Client: Which surface of the target does the binder cover?

Consultant: The site is a beta strand and its surroundings, including nearby loops and the start of a helix, on the FDX-ACB domain of the phenylalanine--tRNA ligase beta subunit from Brucella suis biovar 1.

Client: The target sequence is: SLFQSLKRDYAFVVDAAVEAGNVVKAVSSADKKLIVGVQVFDIFTGASLGEGKKSIAVEVLLQPQDRTLTDEDLEALSKQIVASVAKQTGGVLR

The starting minibinder, 83 residues long, is: ETPEEVISRLADKLIELIERNKDEALRYARRHEERKGGVSIRFRGYREDGKIRFFASTNDPSLREYAERIVEELEEEAKKALQ

Backbone model:
């Protein structure tokens, strides 16, 4: 690609029963063209999140195809990711 | 199955293994007067010399030996999944 890839980290609080694979699918589906990789890198449980909750952190690899991404583009993508995770898993950005 | 799919699927296994150690993690938290953020495990997978390797670390000293065993188990599962 003519355009540099970049990585973005997101952490979501989900109910304990939500599988990490479902969070990955929700993130991947937010923009199937721009998002080319999603990898879980941190899983977290503890009383600070509330009973029955866990945190799943993902690294999202972005590969622009036709232009360099602006801060506005990244903000819009983040909103799409957050909305997709909320819709598909009930998860909330941490 | 791609290496990324194996890593994603084994993340669910990691969650299961953390839940099996839940009581030990809670005992550790009580012994430490204050610990922000709770118990965490950082997990990454790599390709190295034709194999998938894993790294796991934790902010909970009582879980360190268990985390090392988890890494060994996940590497063996990845080897089987990619045969």
């Amino acid at each position: 690609s003519l355009f540099q890839s970049l990585k973005r980290d997101y952490a979501f609080v989900v109910d304990a029963a939500v599988e990490a694979g479902n969070v990955v699918k929700a993130v991947s589906s937010a923009d199937k063209k721009l998002i080319v990789g999603v990898q879980v890198f941190d899983i977290f449980t503890g009383a600070s999140l509330g009973e029955g909750k866990k945190s799943i952190a993902v690294e999202v690899l972005l590969q622009p195809q036709d232009r360099t991404l602006t801060d506005e583009d990244l903000e819009a993508l983040s909103k799409q990711i957050v909305a997709s995770v909320a819709k598909q898993t009930g998860g909330v950005l941490r | 199955e791609t290496p990324e799919e194996v890593i994603s699927r084994l993340a669910d296994k990691l969650i299961e293994l953390i839940e099996r150690n839940k009581d030990e993690a809670l005992r550790y938290a009580r012994r430490h007067e204050e610990r922000k953020g709770g118990v965490s495990i950082r997990f990454r997978g790599y390709r190295e010399d034709g194999k998938i390797r894993f790294f796991a670390s934790t902010n909970d000293p009582s879980l360190r030996e268990y985390a090392e065993r988890i890494v060994e188990e996940l590497e063996e599962e990845a080897k089987k999944a990619l045969q």

Consultant: Every structure here is modeled, and every verdict on binding is a prediction drawn from those models, not a measurement. Each step mutates the binder, working from the best design so far.

Client: Step 1 makes Ile15Glu in the first helix, Gly38Gln in a loop and Arg44Tyr in the first strand. The start has no reliable placement on the target, so their contacts are unknown.

Consultant: The prediction is equally poor. The binder still has no definite position, and the start is retained.

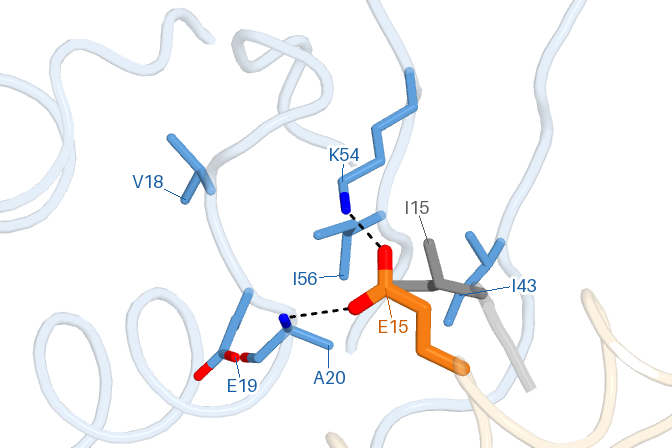
Ile15Glu near target Glu19, Ala20 and Lys54, with the old side chain gray, the new one orange and target residues blue. Only one of the repeated predictions is pictured each time, with dashes for its possible hydrogen bonds; some don't hold up in repeat predictions, and the text doesn't count them.

Client: Step 2 tries Ser40Ile alone, in the first strand.

Consultant: It comes out level with the start. A greasier side chain here does not settle the binder, and it is dropped.

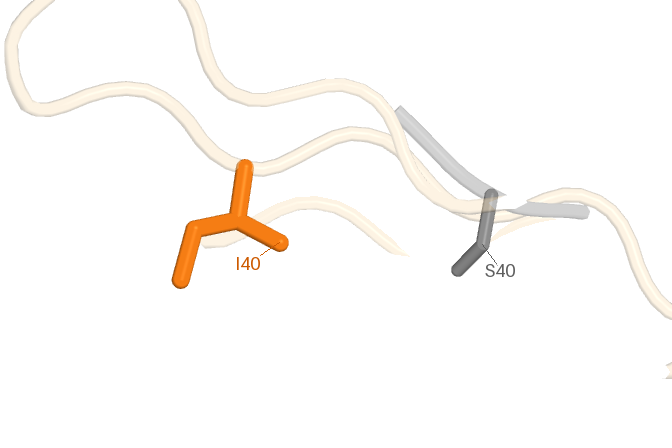
Ser40Ile, with the old binder overlaid on the new pose and no target residue close enough to draw.

Client: Step 3 combines Ser8Met in the first helix, Gly37His in a loop and Arg44His.

Consultant: The calculation rates it just as poorly. Placement remains uncertain, leaving no contacts to interpret, and the start stands.

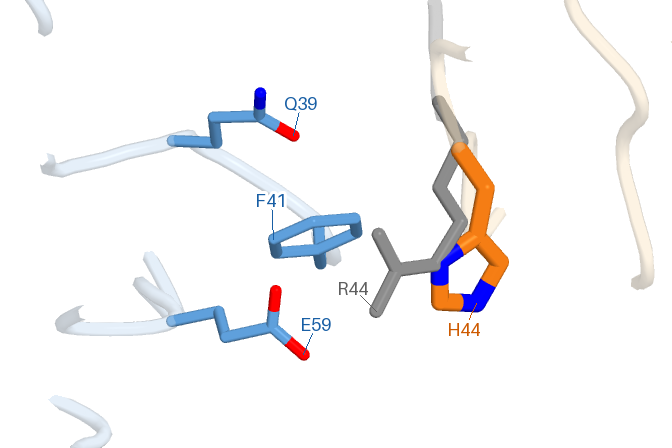
Arg44His near target Gln39, Phe41 and Glu59.

Client: Step 4 makes Ser8Gln and Lys22Leu in the first helix, with Phe43Pro in the strand.

Consultant: This comes out far ahead in the prediction and becomes the best design so far. The binder now docks in a defined way: its Pro43 rests against target Phe41, Gln8 grazes target Val38, and Leu22 grazes target Ile43. Proline's compact ring may suit the aromatic surface, but no single mutation can take the credit.

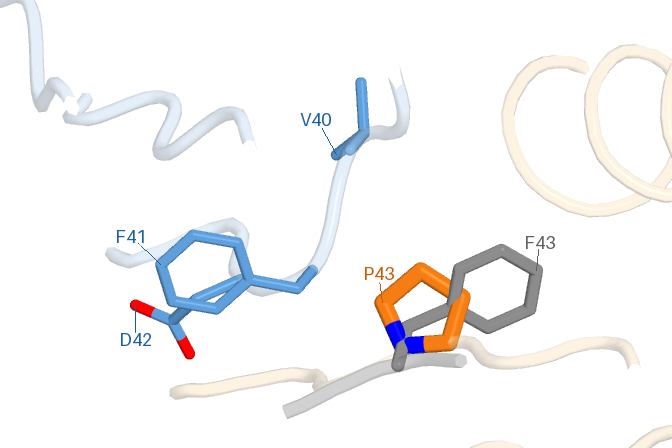
Phe43Pro beside target Val40, Phe41 and Asp42.

Client: Step 5 adds Arg35Pro in a loop, plus Val39Ile and Arg44Phe in the strand. Binder Val39 shares a backbone hydrogen bond with target Thr45, while neither arginine has a lasting target contact.

Consultant: The set is computed to be unfavorable and is discarded. Binder Ile39 keeps the backbone bond, and the other two new residues find no stable partner. Despite some gains elsewhere, binder Ser40 loses its hydrogen bond to target Asp42, and binder Pro43 leaves target Phe41, suggesting that the strand sits less well.

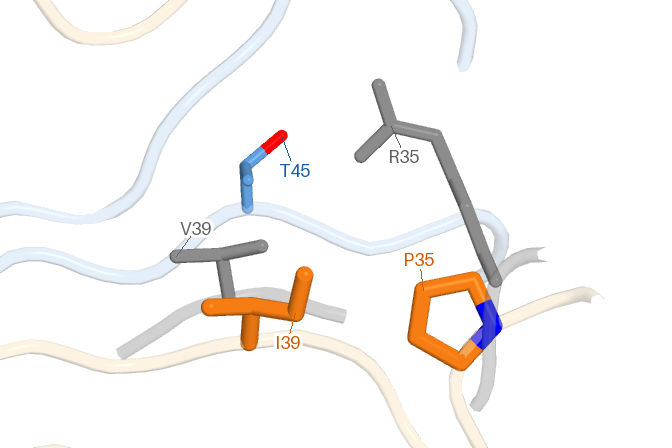
Val39Ile and Arg35Pro, shown with target Thr45.

Client: Step 6 brings Glu19Val, Pro43Phe and Gly45Thr. Binder Glu19, in the first helix, lies against target Glu19 and Ala20, hydrogen-bonds to the latter's backbone and forms a salt bridge with target Lys54. In the binder's strand, Pro43 meets target Phe41 and Gly45 brushes target Gln39.

Consultant: The calculation strongly disfavors it, so the step 4 design stays. Binder Phe43 gains a backbone bond with target Phe41, and binder Thr45 hydrogen-bonds to target Gln39. But Val19 merely leans on target Lys54, binder Ile15 leaves target Val40, and binder Ser40 loses target Asp42. The lost interactions, particularly the polar ones, probably outweigh the new ones.

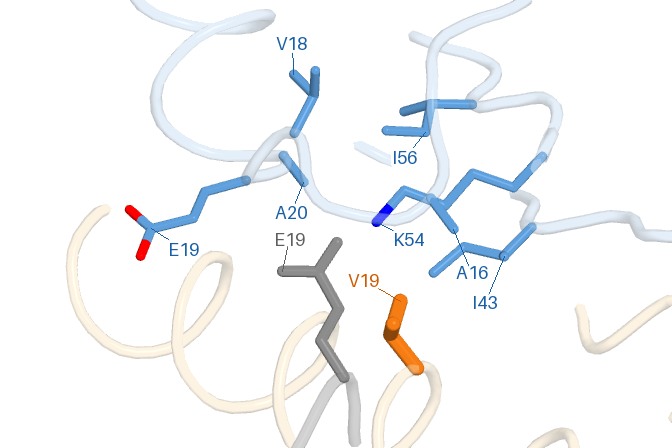
Glu19Val among target Glu19, Ala20 and Lys54.

Client: Step 7 is Ile15Arg, Arg30Ser and Ser40Lys. Binder Ile15 sits against target Val40, Arg30 in the same helix skims target Glu51, and Ser40 hydrogen-bonds to target Asp42.

Consultant: It falls far behind in the prediction and is rejected. The binder no longer has a dependable position. Putting a charge against the target's nonpolar valine is a plausible cause, and lysine may be too long to replace serine, even opposite an acid.

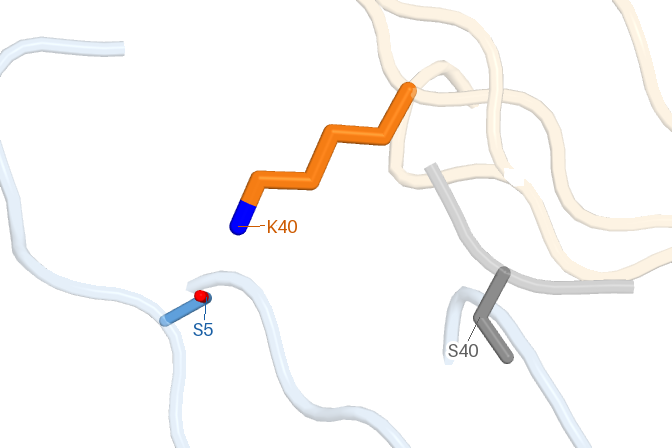
Ser40Lys near target Ser5, with the old binder overlaid on the new pose.

Client: Step 8 is Asn21Glu alone, at a first-helix position with no persistent target contact.

Consultant: That is computed to be favorable and is carried forward. Binder Glu21 has no regular partner on the target either, so contacts do not explain the gain. Glutamate generally suits helices better than asparagine, which might contribute.

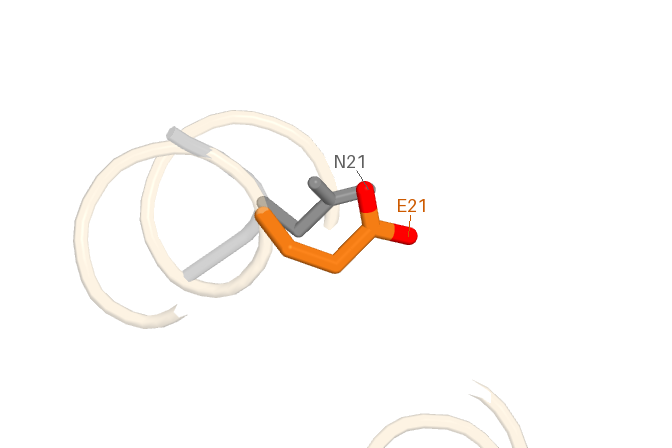
Asn21Glu, with no target residue near enough to show.

Client: Step 9 tries Glu19Asn, Gly38Asp and Arg42Thr. Binder Glu19 holds target Ala20 and Lys54, binder Gly38 lightly meets target Phe44, Thr45 and Gly46, and the strand's Arg42 lies on target Asp42.

Consultant: It is disfavored by the calculation and not kept. Binder Asn19 hydrogen-bonds to target Lys54 and the target Val18 backbone, but cannot form a salt bridge. Binder Asp38 bonds to the target Ala47 backbone, while Thr42 hardly reaches the target, and a salt bridge from binder Arg30 to target Glu51 disappears. The new hydrogen bonds may not repay the lost charge pairs.

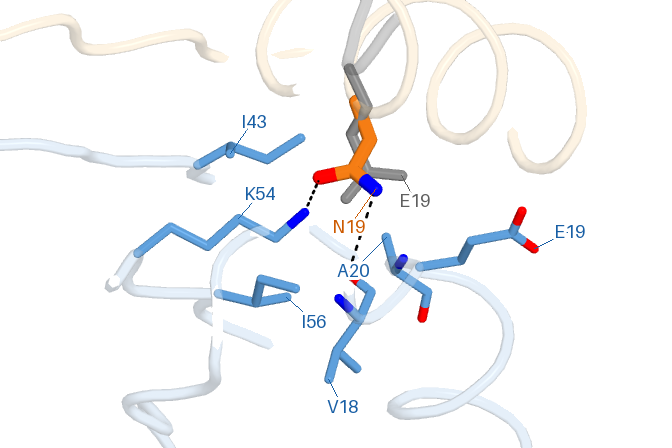
Glu19Asn among target Val18, Ala20 and Lys54.

Client: Step 10 makes Gln8Trp, Ile15Leu and Ile41Trp. Binder Gln8 grazes target Val38 and Gln39, binder Ile15 contacts target Val40, and binder Ile41 pairs its strand backbone with target Ile43.

Consultant: The prediction puts it far behind, and the step 8 design stays. No trustworthy docking remains. Two bulky tryptophans could crowd the interface or disturb the binder's fold, though the leucine may contribute too.

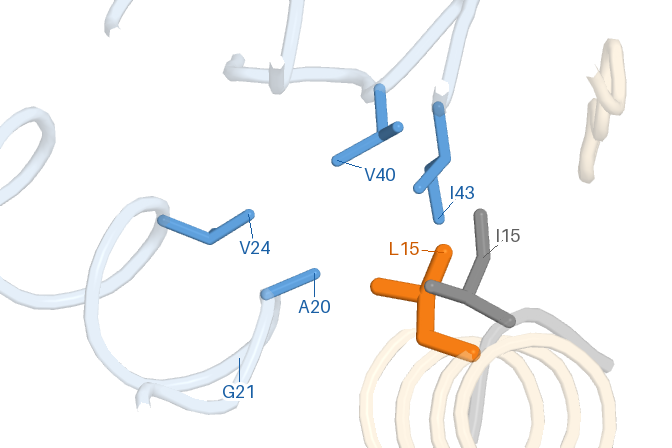
Ile15Leu near target Ala20, Val24, Val40 and Ile43.

Client: Step 11 joins Val39Ile with Ile70Leu and Lys80Arg. Binder Val39 touches target Thr45 and bonds to its backbone. The other two positions, in the second helix, have no sustained target contact.

Consultant: This is favored by the calculation and becomes the best design so far. Binder Ile39 keeps both interactions with target Thr45, and binder Gln8 gains a hydrogen bond to target Gln39. A subtle shift in the binder's packing may be responsible. Val39Ile also appears in the losing step 5, so its own effect is unresolved.

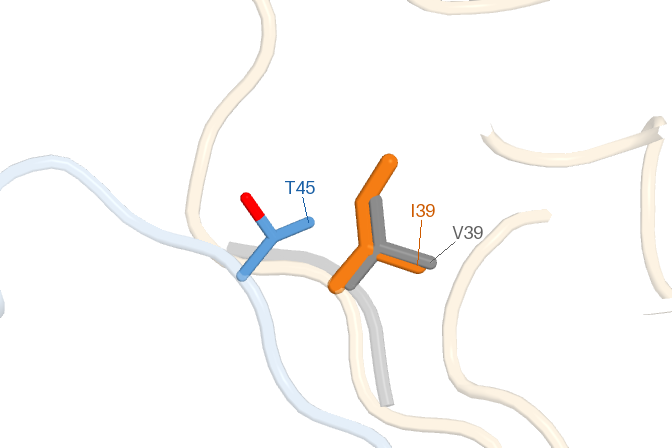
Val39Ile beside target Thr45.

Client: Step 12 has Ile15Ala, Arg44Phe and, in the second helix, Tyr66Phe. Of these, only Ile15 consistently touches the target, at its Val40.

Consultant: It is computed to be very unfavorable and is set aside. Binder Ala15 still meets target Val40, and binder Phe44 spreads over target Gln39, Phe41 and Glu59. Binder Gln8 trades target Gln39 for the target Val38 backbone. Alanine buries less surface than isoleucine, which might matter, but the contacts give no clear explanation.

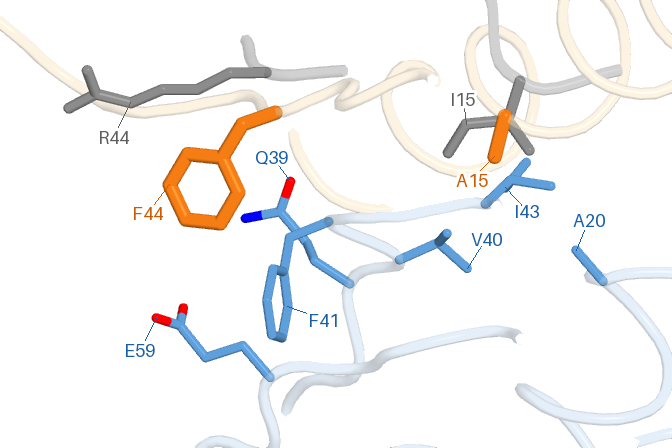
Ile15Ala and Arg44Phe with target Gln39, Val40, Phe41 and Glu59.

Client: Step 13 takes Arg44Phe by itself, replacing an arginine with no stable target partner.

Consultant: It comes out far behind in the prediction and is dropped, although binder Phe44 now touches target Phe41. This mutation alone is costly, so it may have contributed in steps 5 and 12. The contacts do not say why; perhaps arginine's charge or its role within the binder matters.

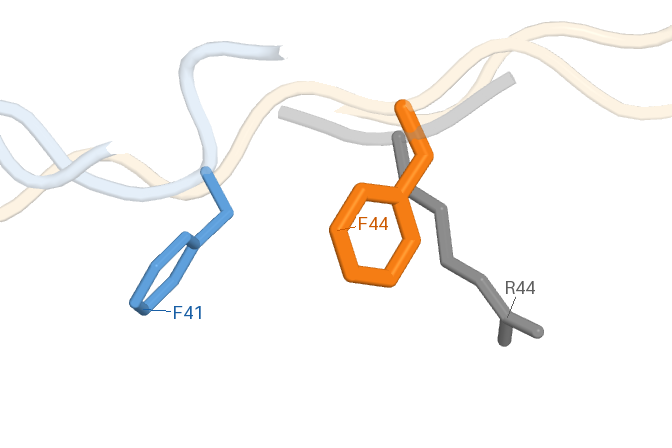
Arg44Phe beside target Phe41.

Client: Step 14 makes Glu19Tyr, Leu22Tyr and Ile39Asn. Binder Glu19 engages target Ala20, Ile43 and Lys54, while binder Leu22 and Ile39 both press on target Thr45.

Consultant: The calculation heavily disfavors it, and the binder loses its defined placement. Removing the salt bridge while putting bulk and polarity around target Thr45 probably disrupts both patches.

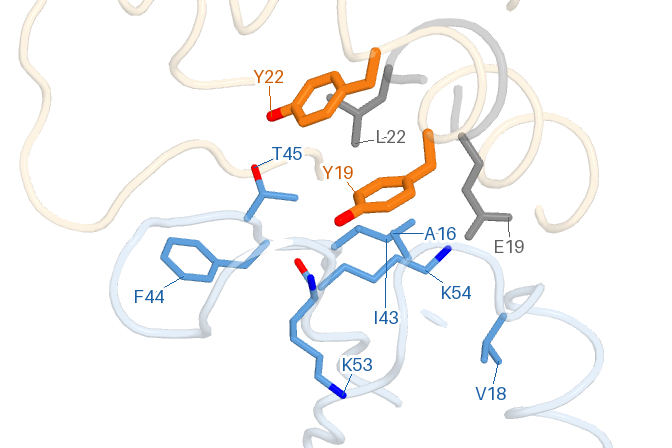
Glu19Tyr and Leu22Tyr near target Ile43, Thr45 and Lys54.

Client: Which design is best overall?

Consultant: The one from step 11, carrying Ser8Gln, Asn21Glu, Lys22Leu, Val39Ile, Phe43Pro, Ile70Leu and Lys80Arg. It is predicted to be far better than the start, with a confidently modeled interface.

Its sequence is: ETPEEVIQRLADKLIELIERELDEALRYARRHEERKGGISIRPRGYREDGKIRFFASTNDPSLREYAERLVEELEEEAKRALQ

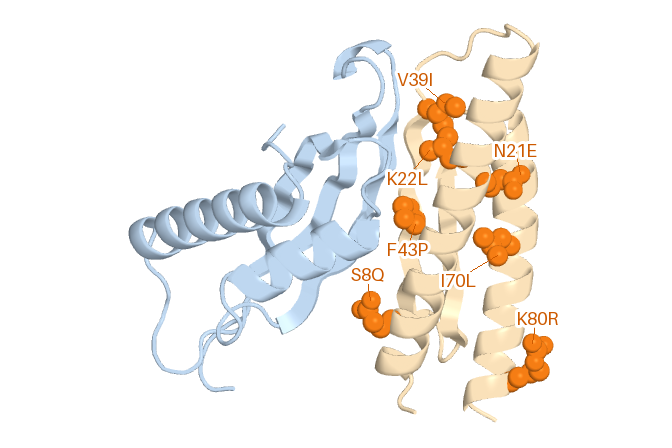
The whole final complex, with the target pale blue, the binder pale orange and side chains that differ from the start as orange spheres.

Client: So what does this target want from a binder?

Consultant: The predictions favor a strand that pairs with the target's strand, with binder Ile39 and Ile41 bonding backbone to backbone with target Thr45 and Ile43. Along it, they favor small, polar Ser40 hydrogen-bonding to target Asp42, Arg42 lying against that same acid, and compact Pro43 on target Val40 and Phe41.

From the binder's first helix, they favor aliphatic side chains, with Ile15 on target Val40, and binder Leu22 and Leu26 on target Thr45. Polar contacts complete the fit: binder Gln8 bonds to target Gln39, and acidic binder Glu19 engages both target Lys54 and the target Ala20 backbone.

The clearest thing to avoid is phenylalanine in place of binder Arg44. Designs that remove the charge at binder position 19, replace Ile15 or put bulky residues at binder positions 8, 22, 40 or 41 are also disfavored, though those mutations come in groups. In these predictions, preserving the existing fit tends to count for more than adding contacts.